The starting design is a nanobody (VHH) that sits against helices and neighbouring loops of a bacterial YdhG-like domain-containing protein.

Target sequence: MSDLKTQPTGASVDAFIDGLDSERRREESRRLVEILRDVTGEEPEMWGEKIVGFGRYHYRYASGHEGDWMRIGFAPSKRHLSLYCMGGAADAHADILGRLGPHRTGSGCVYVTRLDRVDEGVLRELFEANLARLAATYDD

Starting nanobody: QLQLVESGGGLVQAGGSLRLSCTASGSVRREGWFRQGPGKEREFVAYITVDTGATFYADSVKGRFTISRDNAKNTLYLQMNSLKSEDTAVYYCAANRLNGKYRLVWGKGTRVTVSS

Co-folded model of the target and the binder:
């Protein structure tokens, strides 16, 4: 049976980052790994082919669908960095987002074009707030 | 064996104020307040990062509640002003240890009842 959900793969995060064509994207990805390792206390792991994730939680929707997801993570692409840091509520943390610098939101992500255009201290605040929101829901 | 002890809950009239305290038995990196109202899910209220002093608030309490910390006493505070009946809940202190994976340790809670 095909699995339609993105799953952890066990693939090397270092190999994935080293394989990115853009030097800027490689540098940005290594910086995000440093930040997220510090904030989460977790080592990164690959989710699907393109997402670098930190930590896990188990969700169960009212529909009965359930599974695991990363607590926080990112996916680099040519157009942007996708930050999986909203805990499924894209409009949460509006004050923090207002101080971050250029970004867009959607699909449970924050999208930034360049990491050097955002305030890294505010980015850490966003990550901290997301972890606190998830803990309120999923930690016993 | 981090332990968190809350105090300061009680009965207060709408429009009134209360200050909650939480003393931690060991070093913490992040600390905050969460609450669970009758028949509701536990929700985030306010959070502080100990090393930077950065604070974060739920929209429902912004402007009315202030989180702060006395690092010398290892004590977290929540000043709650302009209280509403909707603020009635058990308030929990939660923190994660200075080193280690992100996982909150919870206090036993302190009850706040806001009467009209």
């Amino acid at each position: 049976m095909s699995d339609l959900k993105t799953q952890p793969t066990g693939a090397s995060v270092d190999a994935f980052i080293d394989g990115l064509d853009s030097e800027r994207r490689r540098e940005e990805s290594r910086r995000l790994v440093e930040i997220l390792r510090d904030v989460t206390g977790e080592e990164p792991e690959m989710w699907g082919e393109k997402i670098v994730g930190f930590g896990r939680y188990h969700y169960r929707y009212a529909s009965g669908h359930e599974g695991d997801w990363m607590r926080i993570g990112f996916a680099p692409s040519k157009r942007h960095l996708s930050l999986y840091c909203m805990g499924g509520a894209a409009d949460a943390h509006a004050d923090i987002l207002g101080r971050l610098g250029p970004h867009r939101t959607g699909s449970g992500c924050v999208y930034v074009t360049r990491l050097d255009r955002v305030d890294e201290g505010v980015l850490r605040e966003l990550f901290e707030a997301n972890l606190a929101r998830l803990a309120a829901t999923y930690d016993d | 064996q981090l332990q968190l002890v809350e105090s300061g809950g009680g009965l207060v009239q709408a429009g009134g104020s209360l200050r909650l305290s939480c003393t931690a038995s060991g070093s913490v990196r992040r600390e905050g307040w969460f609450r669970q109202g009758p028949g509701k899910e536990r929700e985030f209220v306010a959070y502080i990062t100990v090393d930077t002093g950065a604070t974060f608030y739920a929209d429902s309490v912004k402007g009315r509640f202030t989180i702060s910390r006395d690092n010398a006493k290892n004590t977290l505070y929540l000043q709650m002003n302009s209280l509403k009946s909707e603020d009635t809940a058990v308030y929990y202190c939660a923190a994660n240890r200075l080193n280690g994976k992100y996982r909150l340790v919870w206090g036993k809670g302190t009850r706040v009842t806001v009467s009209s």

Numbering runs sequentially along each chain and follows no antibody scheme. Binder F34, F44, Y47 and L104 cover a helical patch formed by target A132, A135 and A136. Binder Y102 pairs its backbone with target T40, while binder R29, R30, K62 and K101 form salt bridges with acidic target residues.

All structures and binding effects here come from computation rather than experiment. Each step makes one or more substitutions in the baseline, the best design up to that point.

What does R30→Y do? Binder R30 forms a salt bridge with target E128 and a hydrogen bond to the V39 backbone. The substitution is expected to hurt. The variant cannot be placed reliably, so the loss of those bonds is only a possible cause.

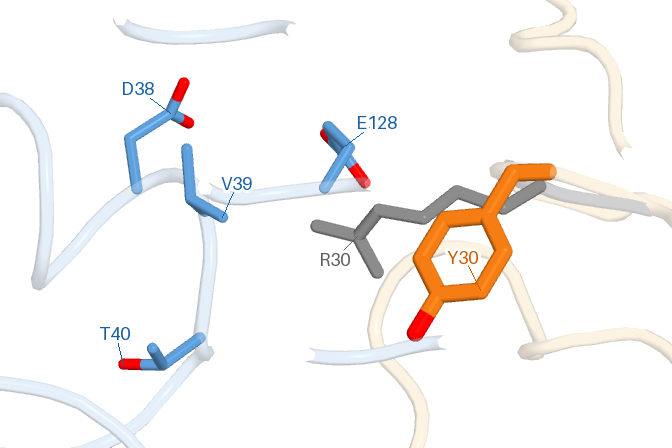
R30→Y is overlaid on the earlier pose, with the old side chain gray, the new one orange and target D38, V39, T40 and E128 blue. These views use one predicted model apiece and draw its polar contacts as dashes; the text follows the consensus of the predictions, so the two can differ.

How does T49→V fare? Binder T49 only grazes target E128. No real change is expected, and the baseline stays. Valine rests against E128, but binder R29 stops packing against target D38, perhaps offsetting the gain.

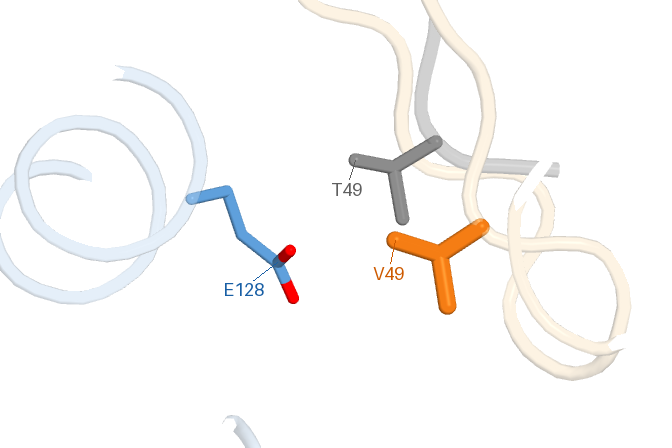
T49→V is shown beside target E128.

What follows from Y47→F? Binder Y47 lies against target E128 and A132. Removing its hydroxyl is expected to help greatly, and F47 enters the baseline. The ring keeps only A132, and binder F56 loses target I96, so the contacts do not explain the gain.

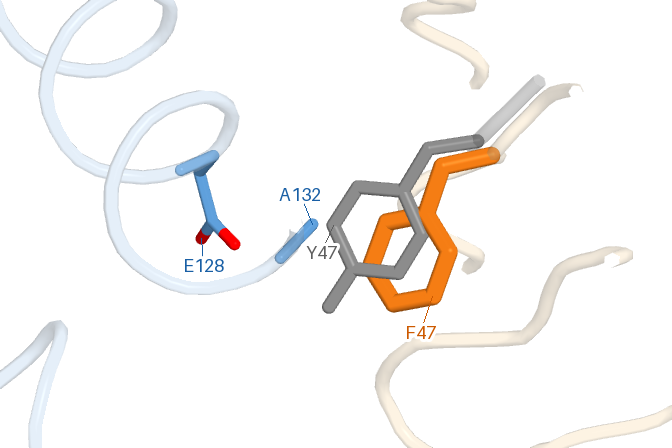
Y47→F appears with target E128 and A132.

What about R29→D + F47→Y + T49→I? Binder R29 bonds to both the side chain and backbone of target D38, F47 touches target A132, and T49 brushes target E128. The set is expected to hurt badly and yields no dependable pose. Aspartate may be repelled by D38, though its effect is not isolated.

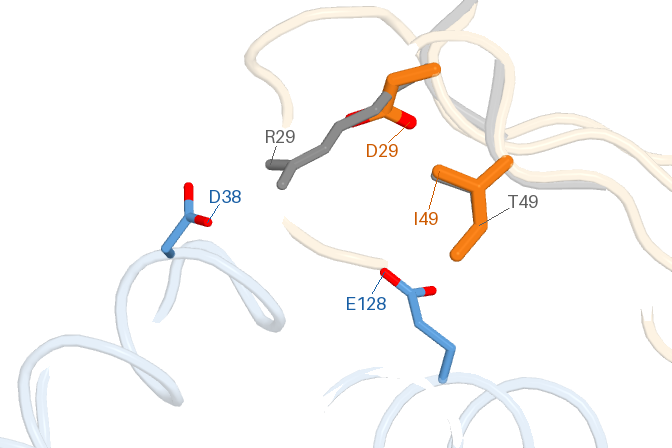
R29→D and T49→I are overlaid on the earlier pose near target D38 and E128.

How does T49→L + N96→R + Y102→I compare? Binder T49 skims target E128, and N96 has no lasting contact. Binder Y102 touches target T40 and L131 and hydrogen-bonds to the T40 and A132 backbones. Together the substitutions are expected to help, and all three are carried forward.

L49 packs against target E128, and R96 bonds to the backbone of target V39 and T40. I102 keeps T40 and L131 while adding target E42 and R71, including a backbone bond to E42. Binder L104 and W106 also gain bonds to target D139, although binder K101 loses its salt bridge and R30 its bond to target V39. A closer fit around target T40 may be the reason, but no single substitution can take the credit.

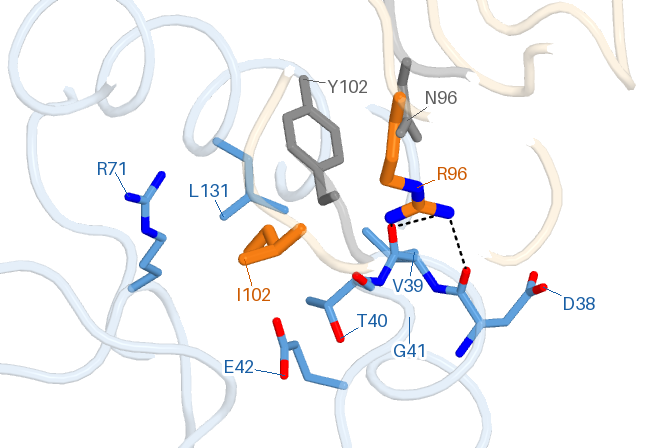
Y102→I and N96→R are shown with target D38 through E42, R71 and L131.

What happens with F47→S + L49→I + R96→G? Binder F47 now only skims target E128 and A132, L49 rests on E128, and R96 holds the backbone of target V39 and T40. This is expected to hurt severely, and the pose is uncertain. Losing both the ring and the arginine plausibly removes too much support.

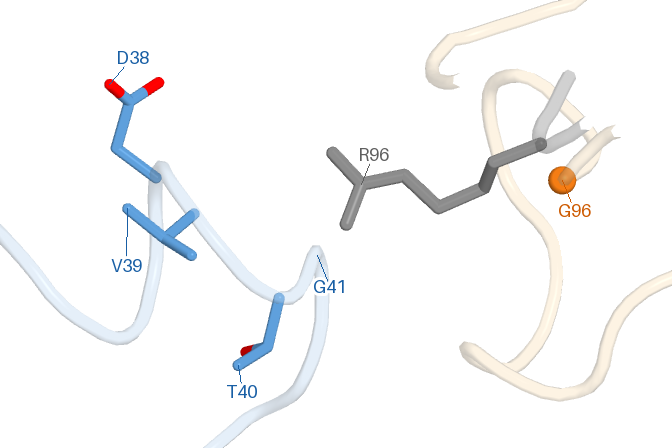
R96→G is drawn beside target D38 through G41.

What does L104→S change? Binder L104 covers target A135 and bonds through its backbone to target D139. Serine is expected to hurt. The backbone bond survives, but the A135 contact goes and other contacts shift, suggesting that a nonpolar side chain better suits this alanine surface.

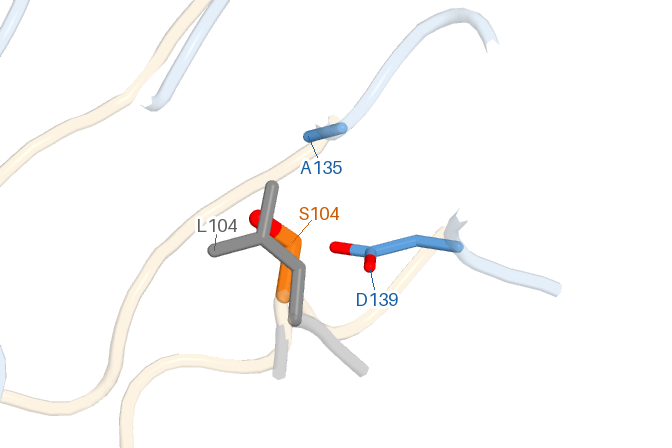
L104→S appears with target A135 and D139.

How does F47→Y fare on this baseline? Binder F47 makes only light contact with target E128 and A132. The predicted effect is negligible, and F47 stays. Tyrosine packs against A132. Given the large difference between these rings earlier, the hydroxyl's cost seems to depend on the surrounding residues.

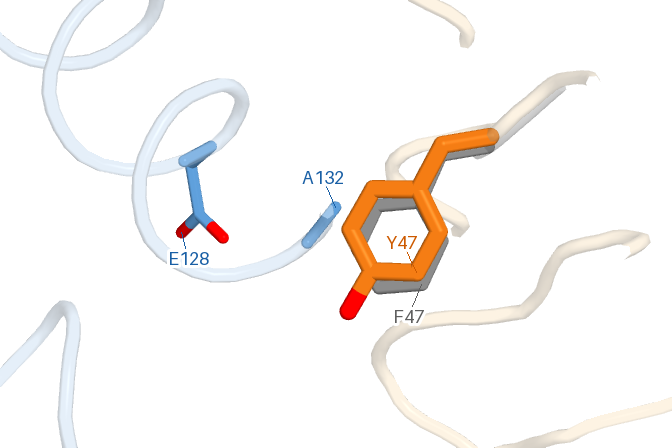
F47→Y is shown beside target E128 and A132.

What is the effect of I102→N? Binder I102 nestles among target T40, E42, R71 and L131, with backbone bonds to the first two. It is expected to hurt greatly. Asparagine keeps T40 and L131 but loses E42 and R71, and binder W106 loses its bond to target D139. A polar amide probably fills this site less well than a branched hydrocarbon.

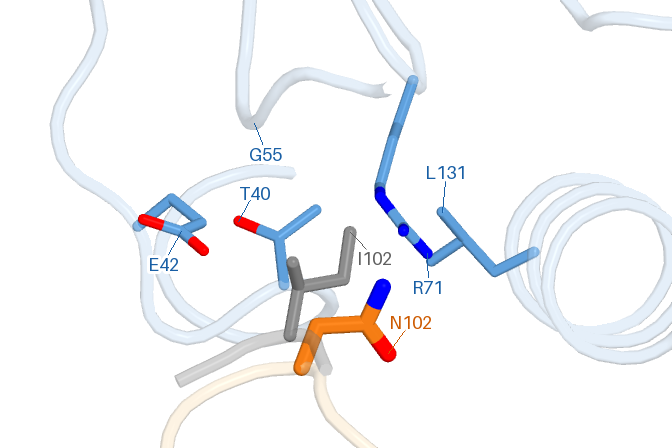
I102→N is drawn among target T40, E42, G55, R71 and L131.

What comes of F56→Y + R96→W + I102→H? Binder F56 lies on target E125 and E128, while R96 and I102 hold the stretch around target T40. The combination is expected to hurt badly, and no trustworthy pose emerges. The new rings at 96 and 102 may fit that stretch poorly, but the three effects cannot be separated.

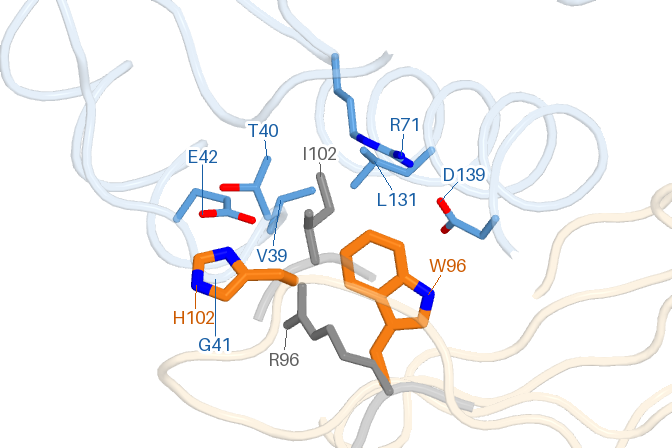
I102→H and R96→W appear with target V39 through E42, R71, L131 and D139.

How about R30→S? Binder R30 still packs against target E128 and forms a salt bridge with it. Serine is expected to help and joins the baseline. It hardly reaches E128, but binder R29 takes over the salt bridge and settles against target V39. A small residue may leave R29 room that tyrosine would not, although tyrosine was tested on a different baseline.

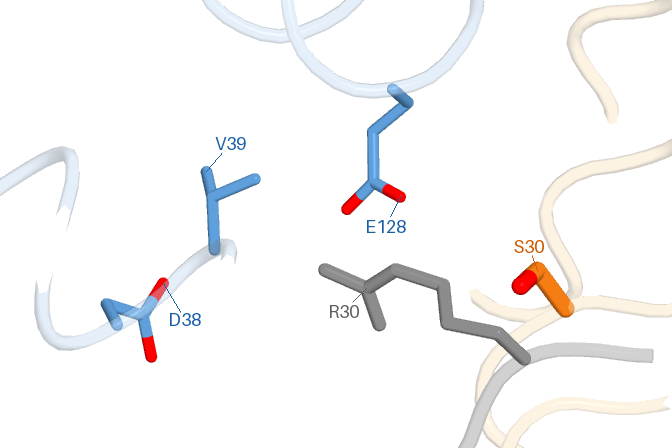
R30→S is shown with target D38, V39 and E128.

What does R96→H do? Binder R96 touches target T40 and hydrogen-bonds to the V39 and T40 backbones. The prediction is essentially unchanged, so R96 remains. Histidine keeps the packing without the bonds, which suggests that those bonds are dispensable.

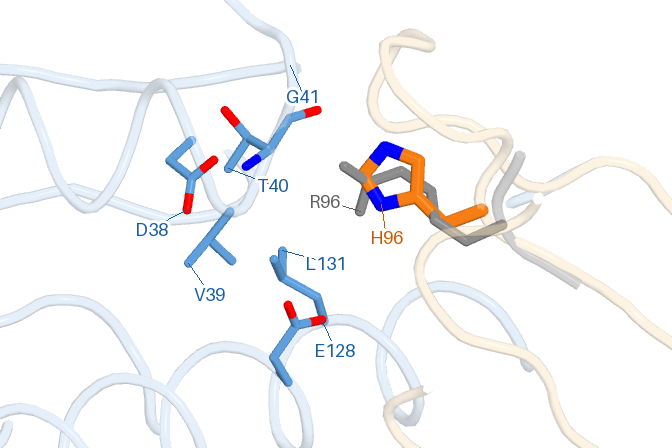
R96→H is drawn near target D38 through G41, E128 and L131.

What follows from R103→K? Binder R103 rests on target D140, close to the positive charge of target R71. Lysine is expected neither to help nor to hurt, and is not kept. It touches target D139 and forms a salt bridge with D140, apparently for little net benefit.

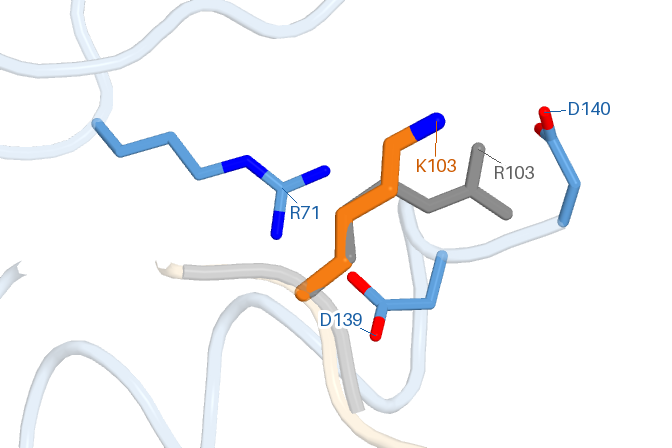
R103→K appears with target R71, D139 and D140.

How does L49→R compare? Binder L49 lies against target E128. Arginine here is expected to hurt. It forms salt bridges with target D38 and E128, but approaches target R124, while binder R29 loses target V39 and E128. The two binder arginines probably compete for one acidic patch.

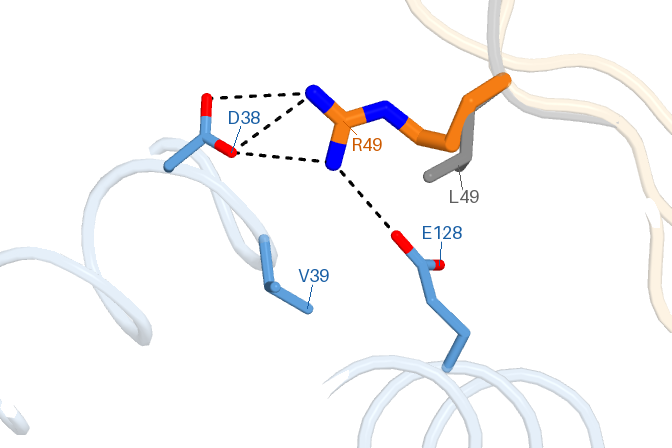
L49→R is shown near target D38, V39 and E128, with the old binder overlaid on the new pose.

What happens with F47→Y + L49→I + R103→K? The old binder residues touch target A132, E128 and D140, respectively. Little difference is expected, and the baseline holds. Y47 and I49 keep the same partners and K103 moves to target D139, consistent with similar side chains doing similar jobs.

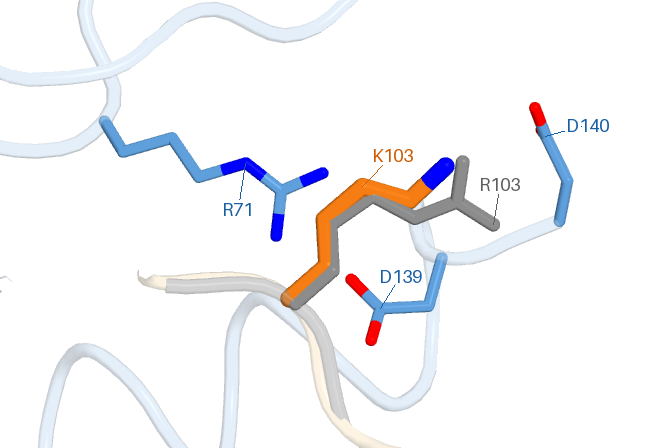
R103→K is drawn beside target R71, D139 and D140.

What about R29→I + L49→F + K101→I? Binder R29 bridges target D38 and E128, L49 touches E128, and K101 bonds to the backbone of target G41. These are expected to hurt severely, leaving the binder's placement unclear. The loss of R29's charge is one plausible contributor.

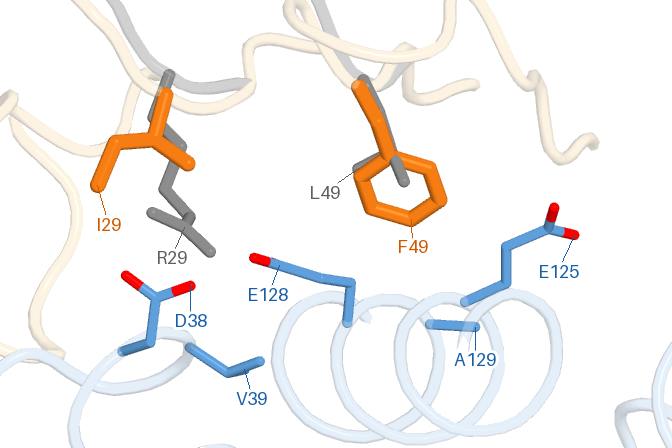
R29→I and L49→F appear with target D38, V39, E125, E128 and A129.

What is the effect of F56→N + G100→T + R103→Y? Binder F56 covers target I96, E125 and A129, G100 grazes target T40 and G41, and R103 touches target D140. The trio is expected to hurt. N56 trades its packing for a hydrogen bond to target R133, T100 stays marginal, and Y103 leans on target R71. The missing ring at 56 may matter most, but it is not tested alone.

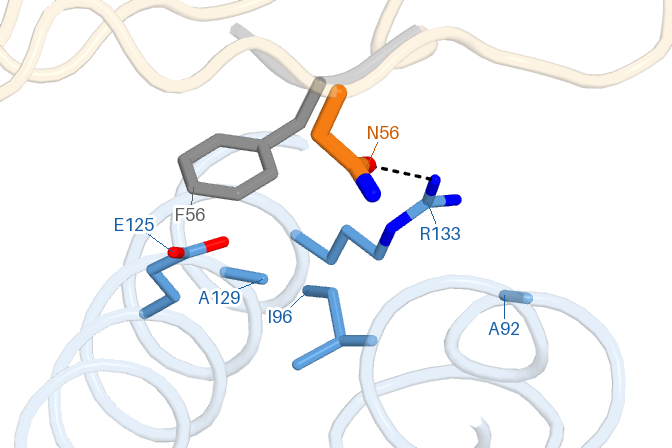
F56→N is shown with target A92, I96, E125, A129 and R133.

How does G100→H + K101→N + I102→Q fare? These binder residues run along target T40 through E42, with I102 also reaching target R71 and L131. Replacing them is expected to hurt greatly. H100 meets target G41, but N101 only brushes the target and Q102 has no stable contact. The loop seems to lose its anchor, in keeping with the result for asparagine at 102.

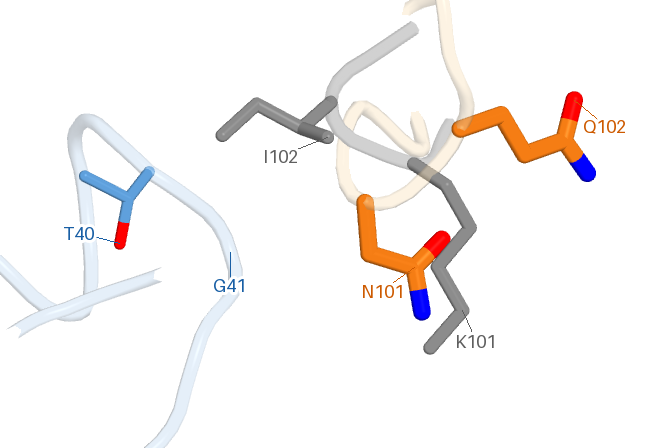
I102→Q and K101→N are shown near target T40 and G41, with the old binder overlaid on the new pose.

The best design overall carries R30→S + Y47→F + T49→L + N96→R + Y102→I. It is predicted to bind far better than the start, and its interface is modelled with confidence.

Final nanobody: QLQLVESGGGLVQAGGSLRLSCTASGSVRSEGWFRQGPGKEREFVAFILVDTGATFYADSVKGRFTISRDNAKNTLYLQMNSLKSEDTAVYYCAARRLNGKIRLVWGKGTRVTVSS

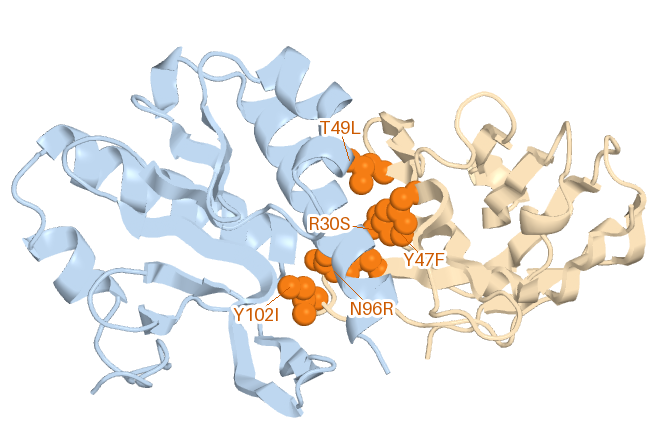
The final complex has the target in pale blue, the binder in pale orange and the side chains that differ from the start as orange spheres.

Against this target, the predictions favor a binder loop whose backbone pairs with target T40 and E42, anchored by a branched, nonpolar isoleucine at 102. They also favor nonpolar cover for the target's alanine-rich helix, supplied by binder F34, F44, F47, F56 and L104. Phenylalanine is the safer choice at binder 47, although tyrosine matches it in some settings. Near target D38 and E128, the preferred binder arrangement is arginine at 29, a small residue at 30 and a medium-sized aliphatic one at 49. Binder 96 accepts arginine or histidine, and 103 accepts arginine or lysine.

The predictions disfavor polar replacements at binder 102 and 104, tyrosine at 30 and a second arginine at 49. On the weaker evidence of combined substitutions, they also argue against removing the positive charge at 29 or the rings at 47 and 56, and against glycine or tryptophan at 96.